# Side-chain substitutions in a nanobody designed against a cytochrome c domain

The target was a cytochrome c domain-containing protein from the Bacteroidota/Chlorobiota group, possibly represented by a single domain. Its site comprised a helical surface and an adjoining loop.

Target sequence: MQPHHFSLRHPLIRISTTLLLCFFCPTCAEPAKDSASPDSVWLKGTSDEKFHTVARQLRGFDMAMMETAHRYTELYWAGRDGNWQYAKYQAEKIRTAIENGLQRRPKRAASAQTFLTFVLPEMLTAIEKQDSSLFWNRFGALTSTCNACHEAEKVAFINVAPPETRLSPAHLFK

Starting nanobody (VHH): QVQLVESGGGLVQAEGSLRLSCLVSGDTFSYYITGWYRQAPGKQREFVARILDERYIEYADSVRGRFTISKDNSKKTLYLQMGSLQPEDTAVYYCRLYGYRSYWGQGTQVTVSS

Modelled complex:
């Protein structure tokens, strides 16, 4: 009869535990290769290299200005049609285009400050009020501000004016 | 057509003051940015100040704190109050309007003597 013999049968657990701990230490420290995205036809390398390639393909503020130029034209025709929902849509997308461009080219932020802080909000206010006279007043200020920013950024040869010809497929008929 | 006519130039002593005026005529959009530029002999024309309204004013670093731009929409007149004038401020000062095209005045001579 050995009531103390039950305590001596647990030493075998300690030996097995010690051997298992030695096997797990070497494998914990290395980041997996699989943290990199799979390659494609034109996106190759590490995840950092792929993001650099994509960022380069997005280009800079010139692409934001290309979108803004289209939306400026559509904003003009929306105002001519009294299509206030379409005018709001385009004015908001001008803001987004410029904000996205500033993320890619932060050095442009000082030049865009007045446009984003005062000119676009006042344009949106005119649209929300559905006030045609106020709209055209604010559209003049918007156009003038585009040209001032282009001079500040040394691209004054890019002069913004209202469109002369309607090429927009967007129309409001009554 | 838009026309700009500057006035108020002249000869002034260093540390003196002068106020330039620019009358803007023939305009259906009263909310365009207007500004002052200057050209010293043998130099390129340079920006001095521009204004849309009292909330939207820009100055060149060389004149900040010494010059004040303002406008009176009822008189269609742009102003430049120049203080603490130095010989380096000697130039022809031009009024400009940012319309659908850039419109320029003929200029007014400012001469600051030592």
């Amino acid at each position: 009869m050995q009531p103390h013999h039950f305590s001596l049968r647990h030493p075998l657990i300690r030996i097995s535990t010690t051997l298992l701990l030695c096997f797990f230490c070497p494998t914990c420290a290395e980041p997996a290769k699989d943290s990199a995205s799979p390659d494609s036809v034109w996106l190759k390398g590490t995840s950092d290299e792929k993001f650099h390639t994509v960022a380069r393909q997005l280009r800079g503020f010139d692409m934001a200005m290309m979108e803004t130029a289209h939306r400026y034209t559509e904003l003009y025709w929306a105002g001519r049609d009294g299509n206030w929902q379409y005018a709001k849509y385009q004015a908001e997308k001008i803001r987004t285009a410029i904000e996205n461009g500033l993320q890619r080219r932060p050095k442009r932020a000082a030049s865009a400050q007045t446009f984003l802080t005062f000119v676009l909000p006042e344009m949106l206010t005119a649209i929300e009020k559905q006030d045609s006279s106020l709209f055209w007043n604010r559209f003049g200020a918007l156009t003038s501000t585009c040209n001032a920013c282009h001079e500040a950024e040394k691209v004054a040869f890019i002069n913004v004016a209202p469109p002369e010809t309607r090429l927009s497929p967007a129309h409001l008929f009554k | 057509q838009v026309q700009l006519v500057e006035s108020g130039g002249g000869l002034v002593q260093a540390e003196g003051s002068l106020r330039l005026s620019c009358l803007v005529s023939g305009d259906t959009f009263s909310y365009y940015i207007t500004g002052w530029y200057r050209q010293a002999p043998g130099k390129q024309r340079e920006f001095v100040a521009r204004i849309l309204d009292e909330r939207y004013i820009e100055y060149a670093d060389s004149v900040r704190g010494r010059f004040t731009i303002s406008k009176d929409n009822s008189k269609k007149t742009l102003y430049l109050q120049m203080g603490s004038l130095q010989p380096e401020d000697t130039a022809v000062y031009y009024c400009r309007l940012y319309g659908y095209r850039s419109y320029w005045g003929q200029g007014t001579q400012v001469t600051v003597s030592s």

All structures were predicted, and every binding outcome was computed from them rather than measured. Residues were numbered sequentially along each chain, without an antibody numbering scheme. Each round altered the best binder so far, called the reference. Substituted residues belonged to the binder, and their contact partners to the target.

## Round 1

The substitutions were Y56→L, R96→L and Y100→H. Y56 (CDR2) had rested against target T114. In CDR3, R96 had formed a salt bridge with E151, while Y100 had contacted A161 and P162 and made a backbone hydrogen bond to N159.

This sequence was predicted to bind far more loosely than the reference. It could not be placed reliably. Leucine cannot pair with a carboxylate, so the lost salt bridge may have contributed.

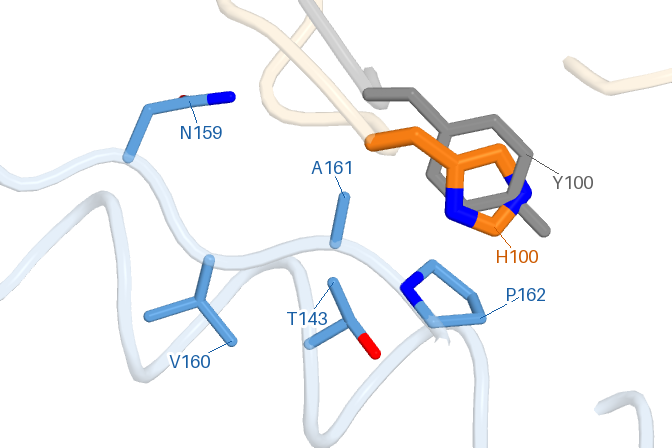
Y100→H near target N159, A161 and P162, with the old side chain gray, the new one orange and target residues blue. Throughout, dashed lines are the polar contacts of just the one model drawn; the text follows the consensus of the predictions, so the two can differ.

## Round 2

R55→D and Y56→R in CDR2 accompanied Y100→W. R55 had paired with target E122, Y56 had touched T114, and Y100 had lain along the N159–P162 loop.

These substitutions were expected to make a much looser binder than the reference. No dependable pose emerged. Aspartate facing E122 would plausibly turn attraction into repulsion.

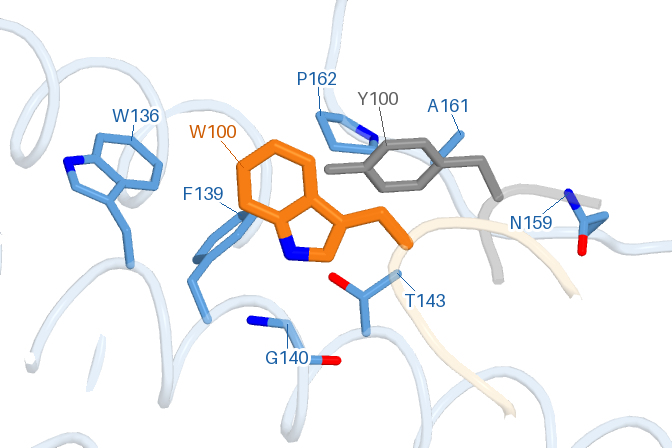
Y100→W near target W136, F139, N159 and P162.

## Round 3

Y31→N, R50→Y and Y100→L altered all three CDRs. Y31 (CDR1) had contacted target N137, R50 (CDR2) had touched A148 and formed a salt bridge with E151, and Y100 had met the loop.

The variant engaged the target far less strongly than the reference in the prediction. Its position was uncertain, perhaps because it lacked both a charge partner for E151 and two contacting rings.

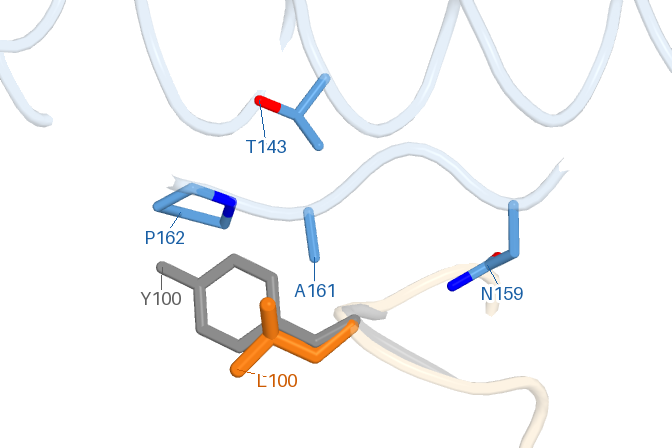
Y100→L, overlaid on the reference pose, near target T143, N159, A161 and P162.

## Round 4

S30→R, I33→Y and T34→M all lay in CDR1. Only I33 had made steady contacts, touching target S144 and T145 and hydrogen-bonding to S144 through the backbone.

Relative to the reference, the predicted interaction was about equally strong, and the substitutions were not retained. Y33 kept the backbone bond and contacted T114, T145 and A148, while R30 and M34 found no steady partner. Binder Y31 and Y56 gained R138 and F118, respectively, but R50 lost A148, L52 lost A141 and Y100 lost A161. Gains and losses may have cancelled.

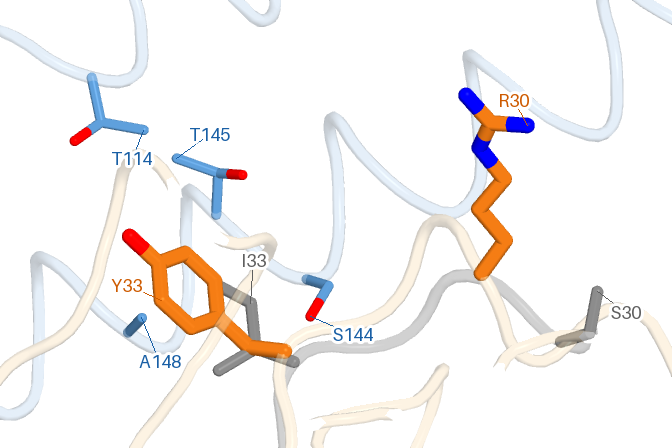
I33→Y and S30→R, with target T114, S144, T145 and A148.

## Round 5

I33→Q, R50→L and Y100→D replaced residues that had contacted target S144 and T145, A148 and E151, and the N159–P162 loop, respectively.

The resulting sequence bound far more loosely in the model. No trustworthy complex was obtained. Polar side chains may have suited the largely nonpolar contacts poorly, and leucine could not balance the charge of E151.

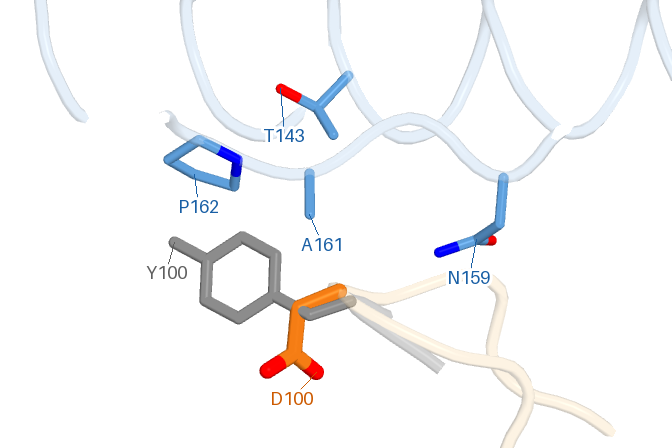
Y100→D near target T143, N159, A161 and P162.

## Round 6

Y31→L, Y56→L and Y100→H replaced tyrosines that had rested on target N137, T114, and A161 and P162, respectively.

The prediction was a far looser binder than the reference. It had no well-defined pose even with every salt-bridging arginine present, suggesting that at least one of these tyrosines supplied packing that a smaller side chain could not.

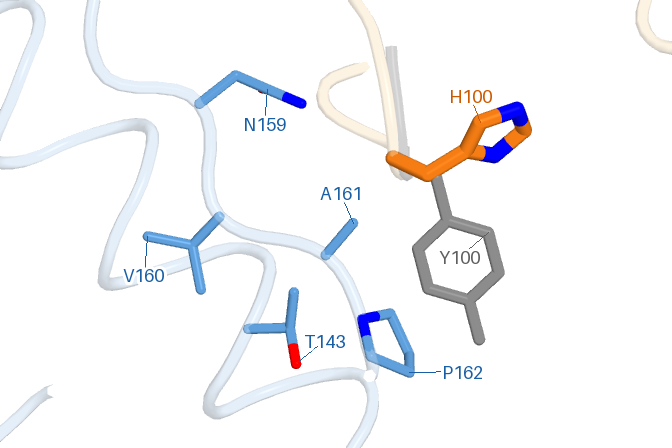
Y100→H, superimposed on the reference pose, near target N159, V160, A161 and P162.

## Round 7

The substitutions were Y32→N, R50→Y and Y98→A. Y32 (CDR1) had covered target G140 and S144, and R50 had paired with E151. Y98 (CDR3) had contacted A148 and E151, hydrogen-bonding to E151 and, through the backbone, to S144.

This variant was modelled to engage the target much less strongly than the reference. Its placement was unresolved. Two side-chain interactions with E151 disappeared together, which may have left that carboxylate poorly satisfied.

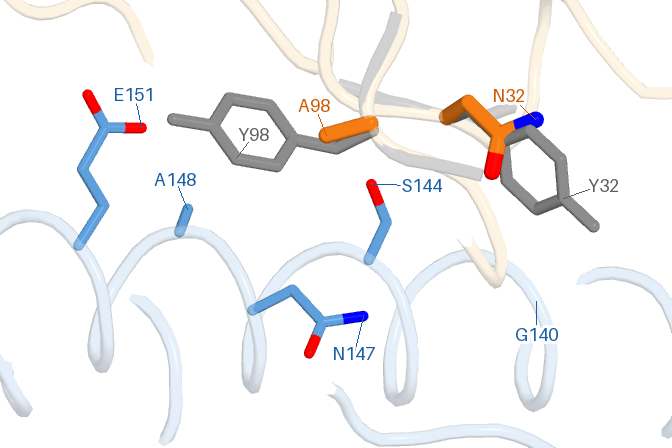
Y98→A and Y32→N, laid onto the reference pose, with target G140, S144, A148 and E151.

## Round 8

Y31→F, R55→Y and Y56→Q changed the residues contacting target N137, E122 and T114, respectively.

Relative to the reference, the computed interaction was far weaker. No reliable binding geometry was found. Losing the E122 salt bridge or the ring at 56 could have been responsible, although the hydroxyl of Y31 may also have mattered.

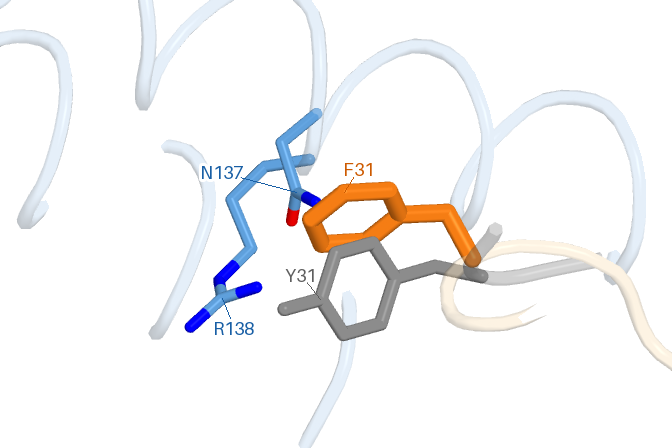
Y31→F, placed on the reference pose, beside target N137 and R138.

## Round 9

Y32→F, I33→F and Y56→F introduced three phenylalanines. Y32 had covered target G140 and S144, I33 had touched S144 and T145, and Y56 had met T114.

This sequence was predicted to bind more tightly and became the reference. F32 kept both contacts. F33 retained the backbone bond to S144 and lay against T114, T145 and A148, while F56 added F118. Binder Y100 gained G140 and lost A161. Nonpolar rings probably suited this surface of small side chains and a phenylalanine. However, Y33 had made the same contacts in round 4 without an overall gain, and no substitution could be credited alone.

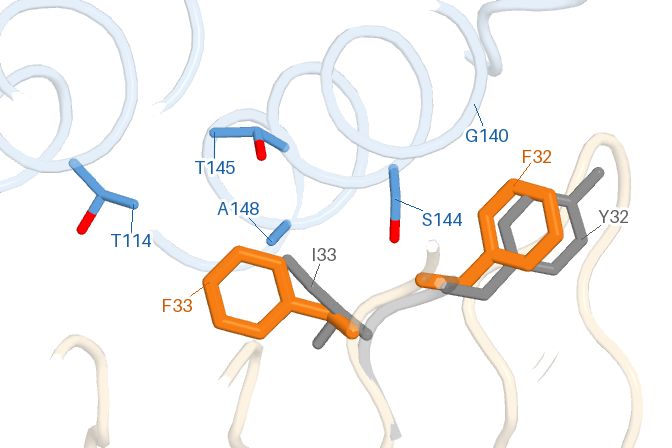
I33→F and Y32→F against target T114, G140, S144, T145 and A148.

## Round 10

R50→K, F56→Y and Y100→K were introduced. R50 had touched target E151, and F56 had contacted T114 and F118. Y100 had met G140, T143 and P162, with a backbone bond to N159.

The changes were expected to yield a far looser binder than the reference. The complex was poorly defined. Position 50 stayed positive and tyrosine at 56 had been tolerated earlier, so the ring at 100 or arginine's particular shape may have been needed.

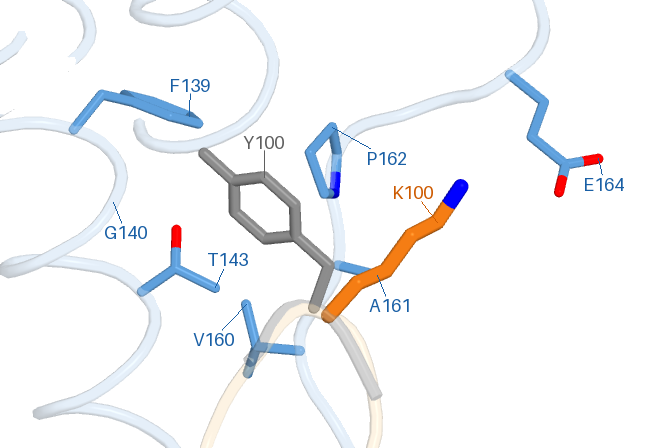
Y100→K, overlaid on the reference pose, near target F139, G140, T143 and P162.

## Round 11

F56→L accompanied Y100→S and R101→E in CDR3. F56 had contacted target T114 and F118, Y100 had spanned G140, T143 and P162, and R101 had only grazed N159.

Modelled engagement was far weaker than that of the reference. The binder found no convincing position. Shrinking two aromatic side chains probably removed useful packing, though the charge reversal could also have contributed.

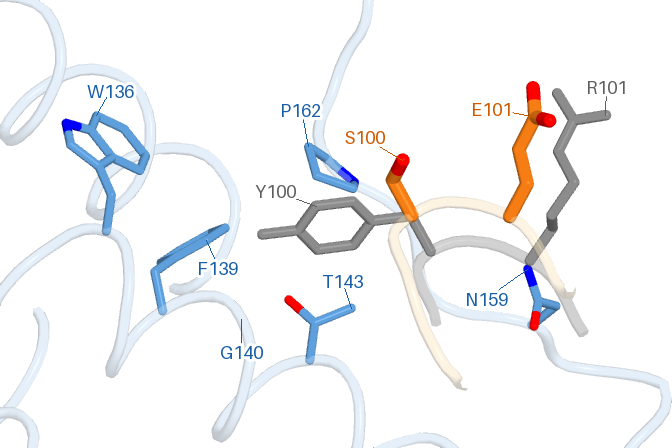
Y100→S and R101→E near target G140, T143, N159 and P162.

## Round 12

The substitutions were Y31→T, R50→Y and F56→L. Y31 had contacted target N137 and G140 and shared a backbone hydrogen bond with A141. R50 had touched E151, and F56 had met T114 and F118.

Relative to the reference, these changes greatly weakened the predicted interaction. No pose was credible. Threonine and leucine offered less surface than the rings they replaced, a possible cause alongside the lost positive charge.

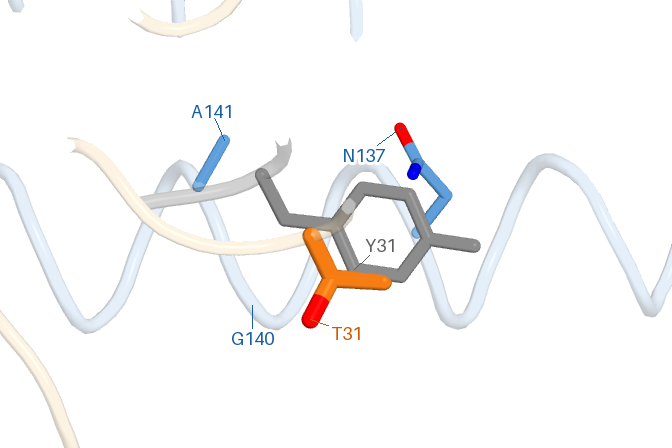
Y31→T beside target N137, G140 and A141.

## Round 13

R50→V and L52→M in CDR2 were combined with G99→L in CDR3. R50 had contacted target E151, L52 had touched F118, and G99 had brushed N147.

The sequence was computed to bind far more loosely. Its orientation remained uncertain. Valine lacked arginine's reach and charge, which may have mattered beside E151.

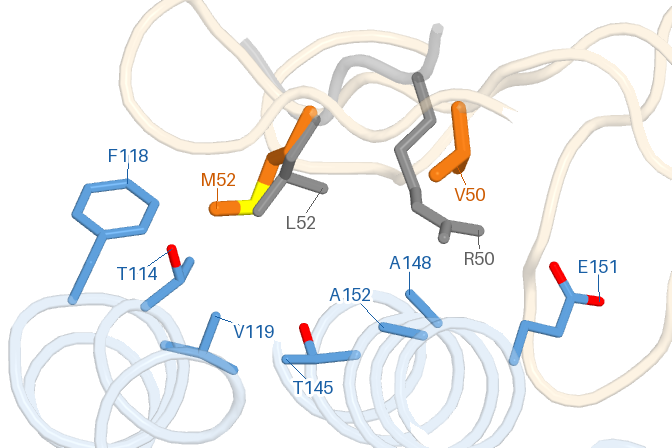
L52→M and R50→V near target T114, F118, A148 and E151.

## Round 14

The substitutions were S30→K, Y98→R and G99→D. S30 had lacked a steady partner, Y98 had contacted target A148 and made a backbone bond to S144, and G99 had lightly touched N147.

Together they were predicted to make a tighter binder, which became the reference. R98 kept the S144 bond, contacted N147, formed a salt bridge with E151 and hydrogen-bonded to N159. D99 made a backbone bond to N147, whereas K30 only skimmed E122 and A141.

The pose also shifted. Binder Y31 moved from N137 to T114 and F118, D27 gained a backbone bond to N137, F33 lost T145 and F56 lost T114. Arginine's long, charged side chain plausibly suited the polar patch around E151, but its effect was not isolated.

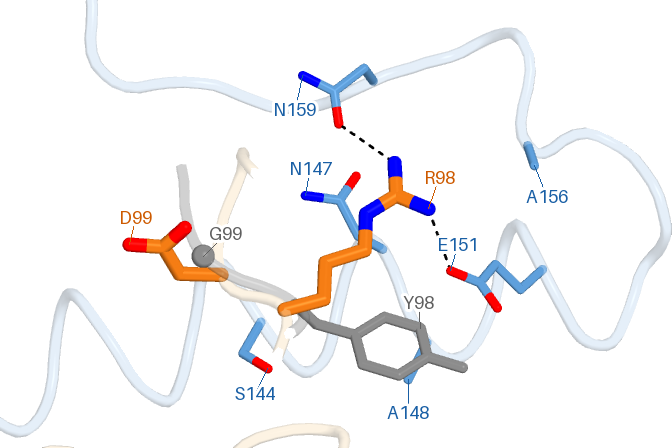
Y98→R and G99→D with target S144, N147, E151 and N159.

## Round 15

Y31→L, E58→D and D99→Q were introduced. Y31 had contacted target T114, F118, V119 and E122, E58 (CDR2) had touched A152, and D99 had made the backbone bond to N147.

The variant was predicted to engage the target far less strongly than the reference. L31 reached only F118 and R138, and D58 had no steady contact. Q99 kept the N147 bond and added G140 and T143. Other contacts rearranged, with binder D27 losing N137 and framework Y37 bonding to E151. The shorter side chains at 31 and 58 probably cost more than the new contacts returned.

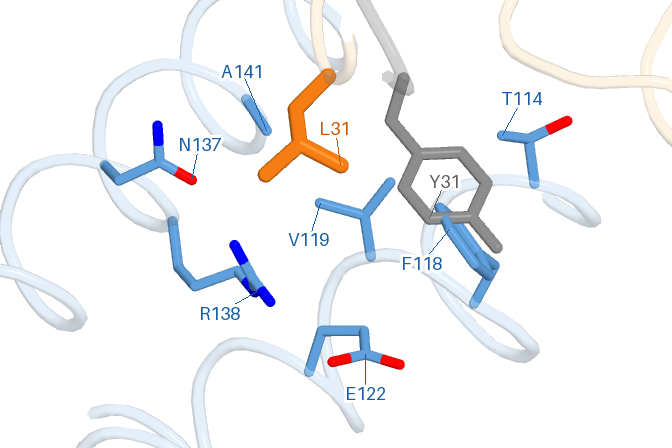
Y31→L near target T114, F118, V119, E122 and R138.

## Round 16

F33→L, F56→Y and Y100→R altered three aromatic positions. F33 had contacted target A148 and E151, with a backbone bond to S144. F56 had lain against S111, A148, C149 and A152, and Y100 along the N159–P162 loop.

Relative to the reference, the modelled interaction was much weaker. The binder could not be positioned with confidence. Two rings were lost, and the added hydroxyl may have fitted the mostly nonpolar surroundings of position 56 poorly.

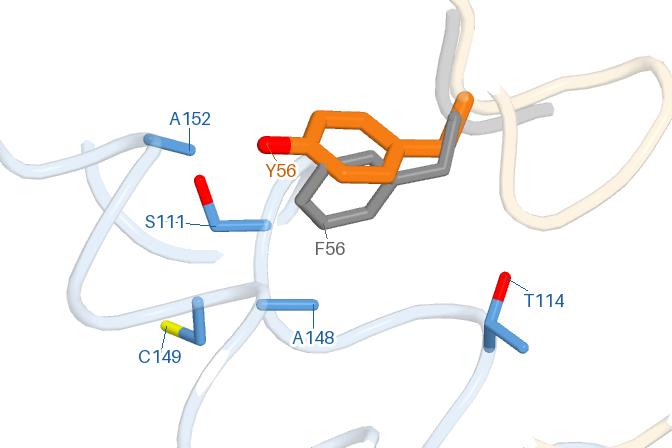
F56→Y, laid onto the reference pose, near target S111, A148, C149 and A152.

## Round 17

The substitutions were F32→D, R55→D and R96→I. F32 had covered target G140, A141 and S144, R55 had rested on F118, and R96 had paired with E151.

This sequence was predicted to bind far more loosely. No reliable complex resulted. Carboxylates probably suited the two uncharged patches poorly, and isoleucine could not replace the salt bridge.

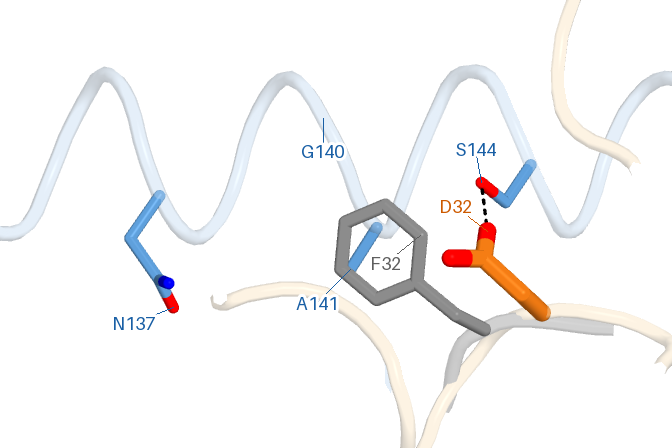
F32→D near target N137, G140, A141 and S144.

## What the predictions favored

The best design came from round 14 and carried S30→K, Y32→F, I33→F, Y56→F, Y98→R and G99→D. Its interface was modelled confidently, and its predicted binding was far stronger than that of the starting nanobody.

Final sequence: QVQLVESGGGLVQAEGSLRLSCLVSGDTFKYFFTGWYRQAPGKQREFVARILDERFIEYADSVRGRFTISKDNSKKTLYLQMGSLQPEDTAVYYCRLRDYRSYWGQGTQVTVSS

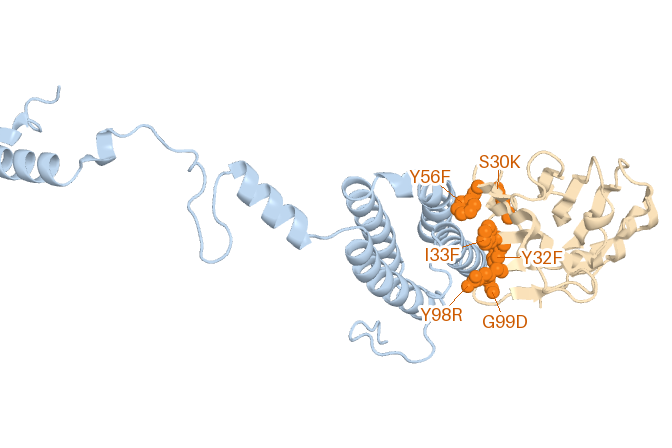
The final complex, with the target pale blue, the binder pale orange and side chains differing from the start as orange spheres.

Substitutions always came in groups, so preferences at single positions remained inferences. The predictions favored aromatic side chains against the helices: Y31 on target T114, F118, V119 and E122, F32 on G140, A141 and S144, F33 on A148 and E151, and F56 on S111, A148, C149 and A152. They also favored binder R50, R96 and R98 around target E151, and Y100 against the loop at A161 and P162. Backbone hydrogen bonds from binder positions 33 and 98 to S144, 99 to N147 and 100 to N159 supported this arrangement.

The changes to avoid were small, aliphatic or charged replacements for the rings at 31, 32, 33 and 56, and any replacement tried for R50, R55, R96 or Y100. Every variant containing one was predicted to bind far more weakly.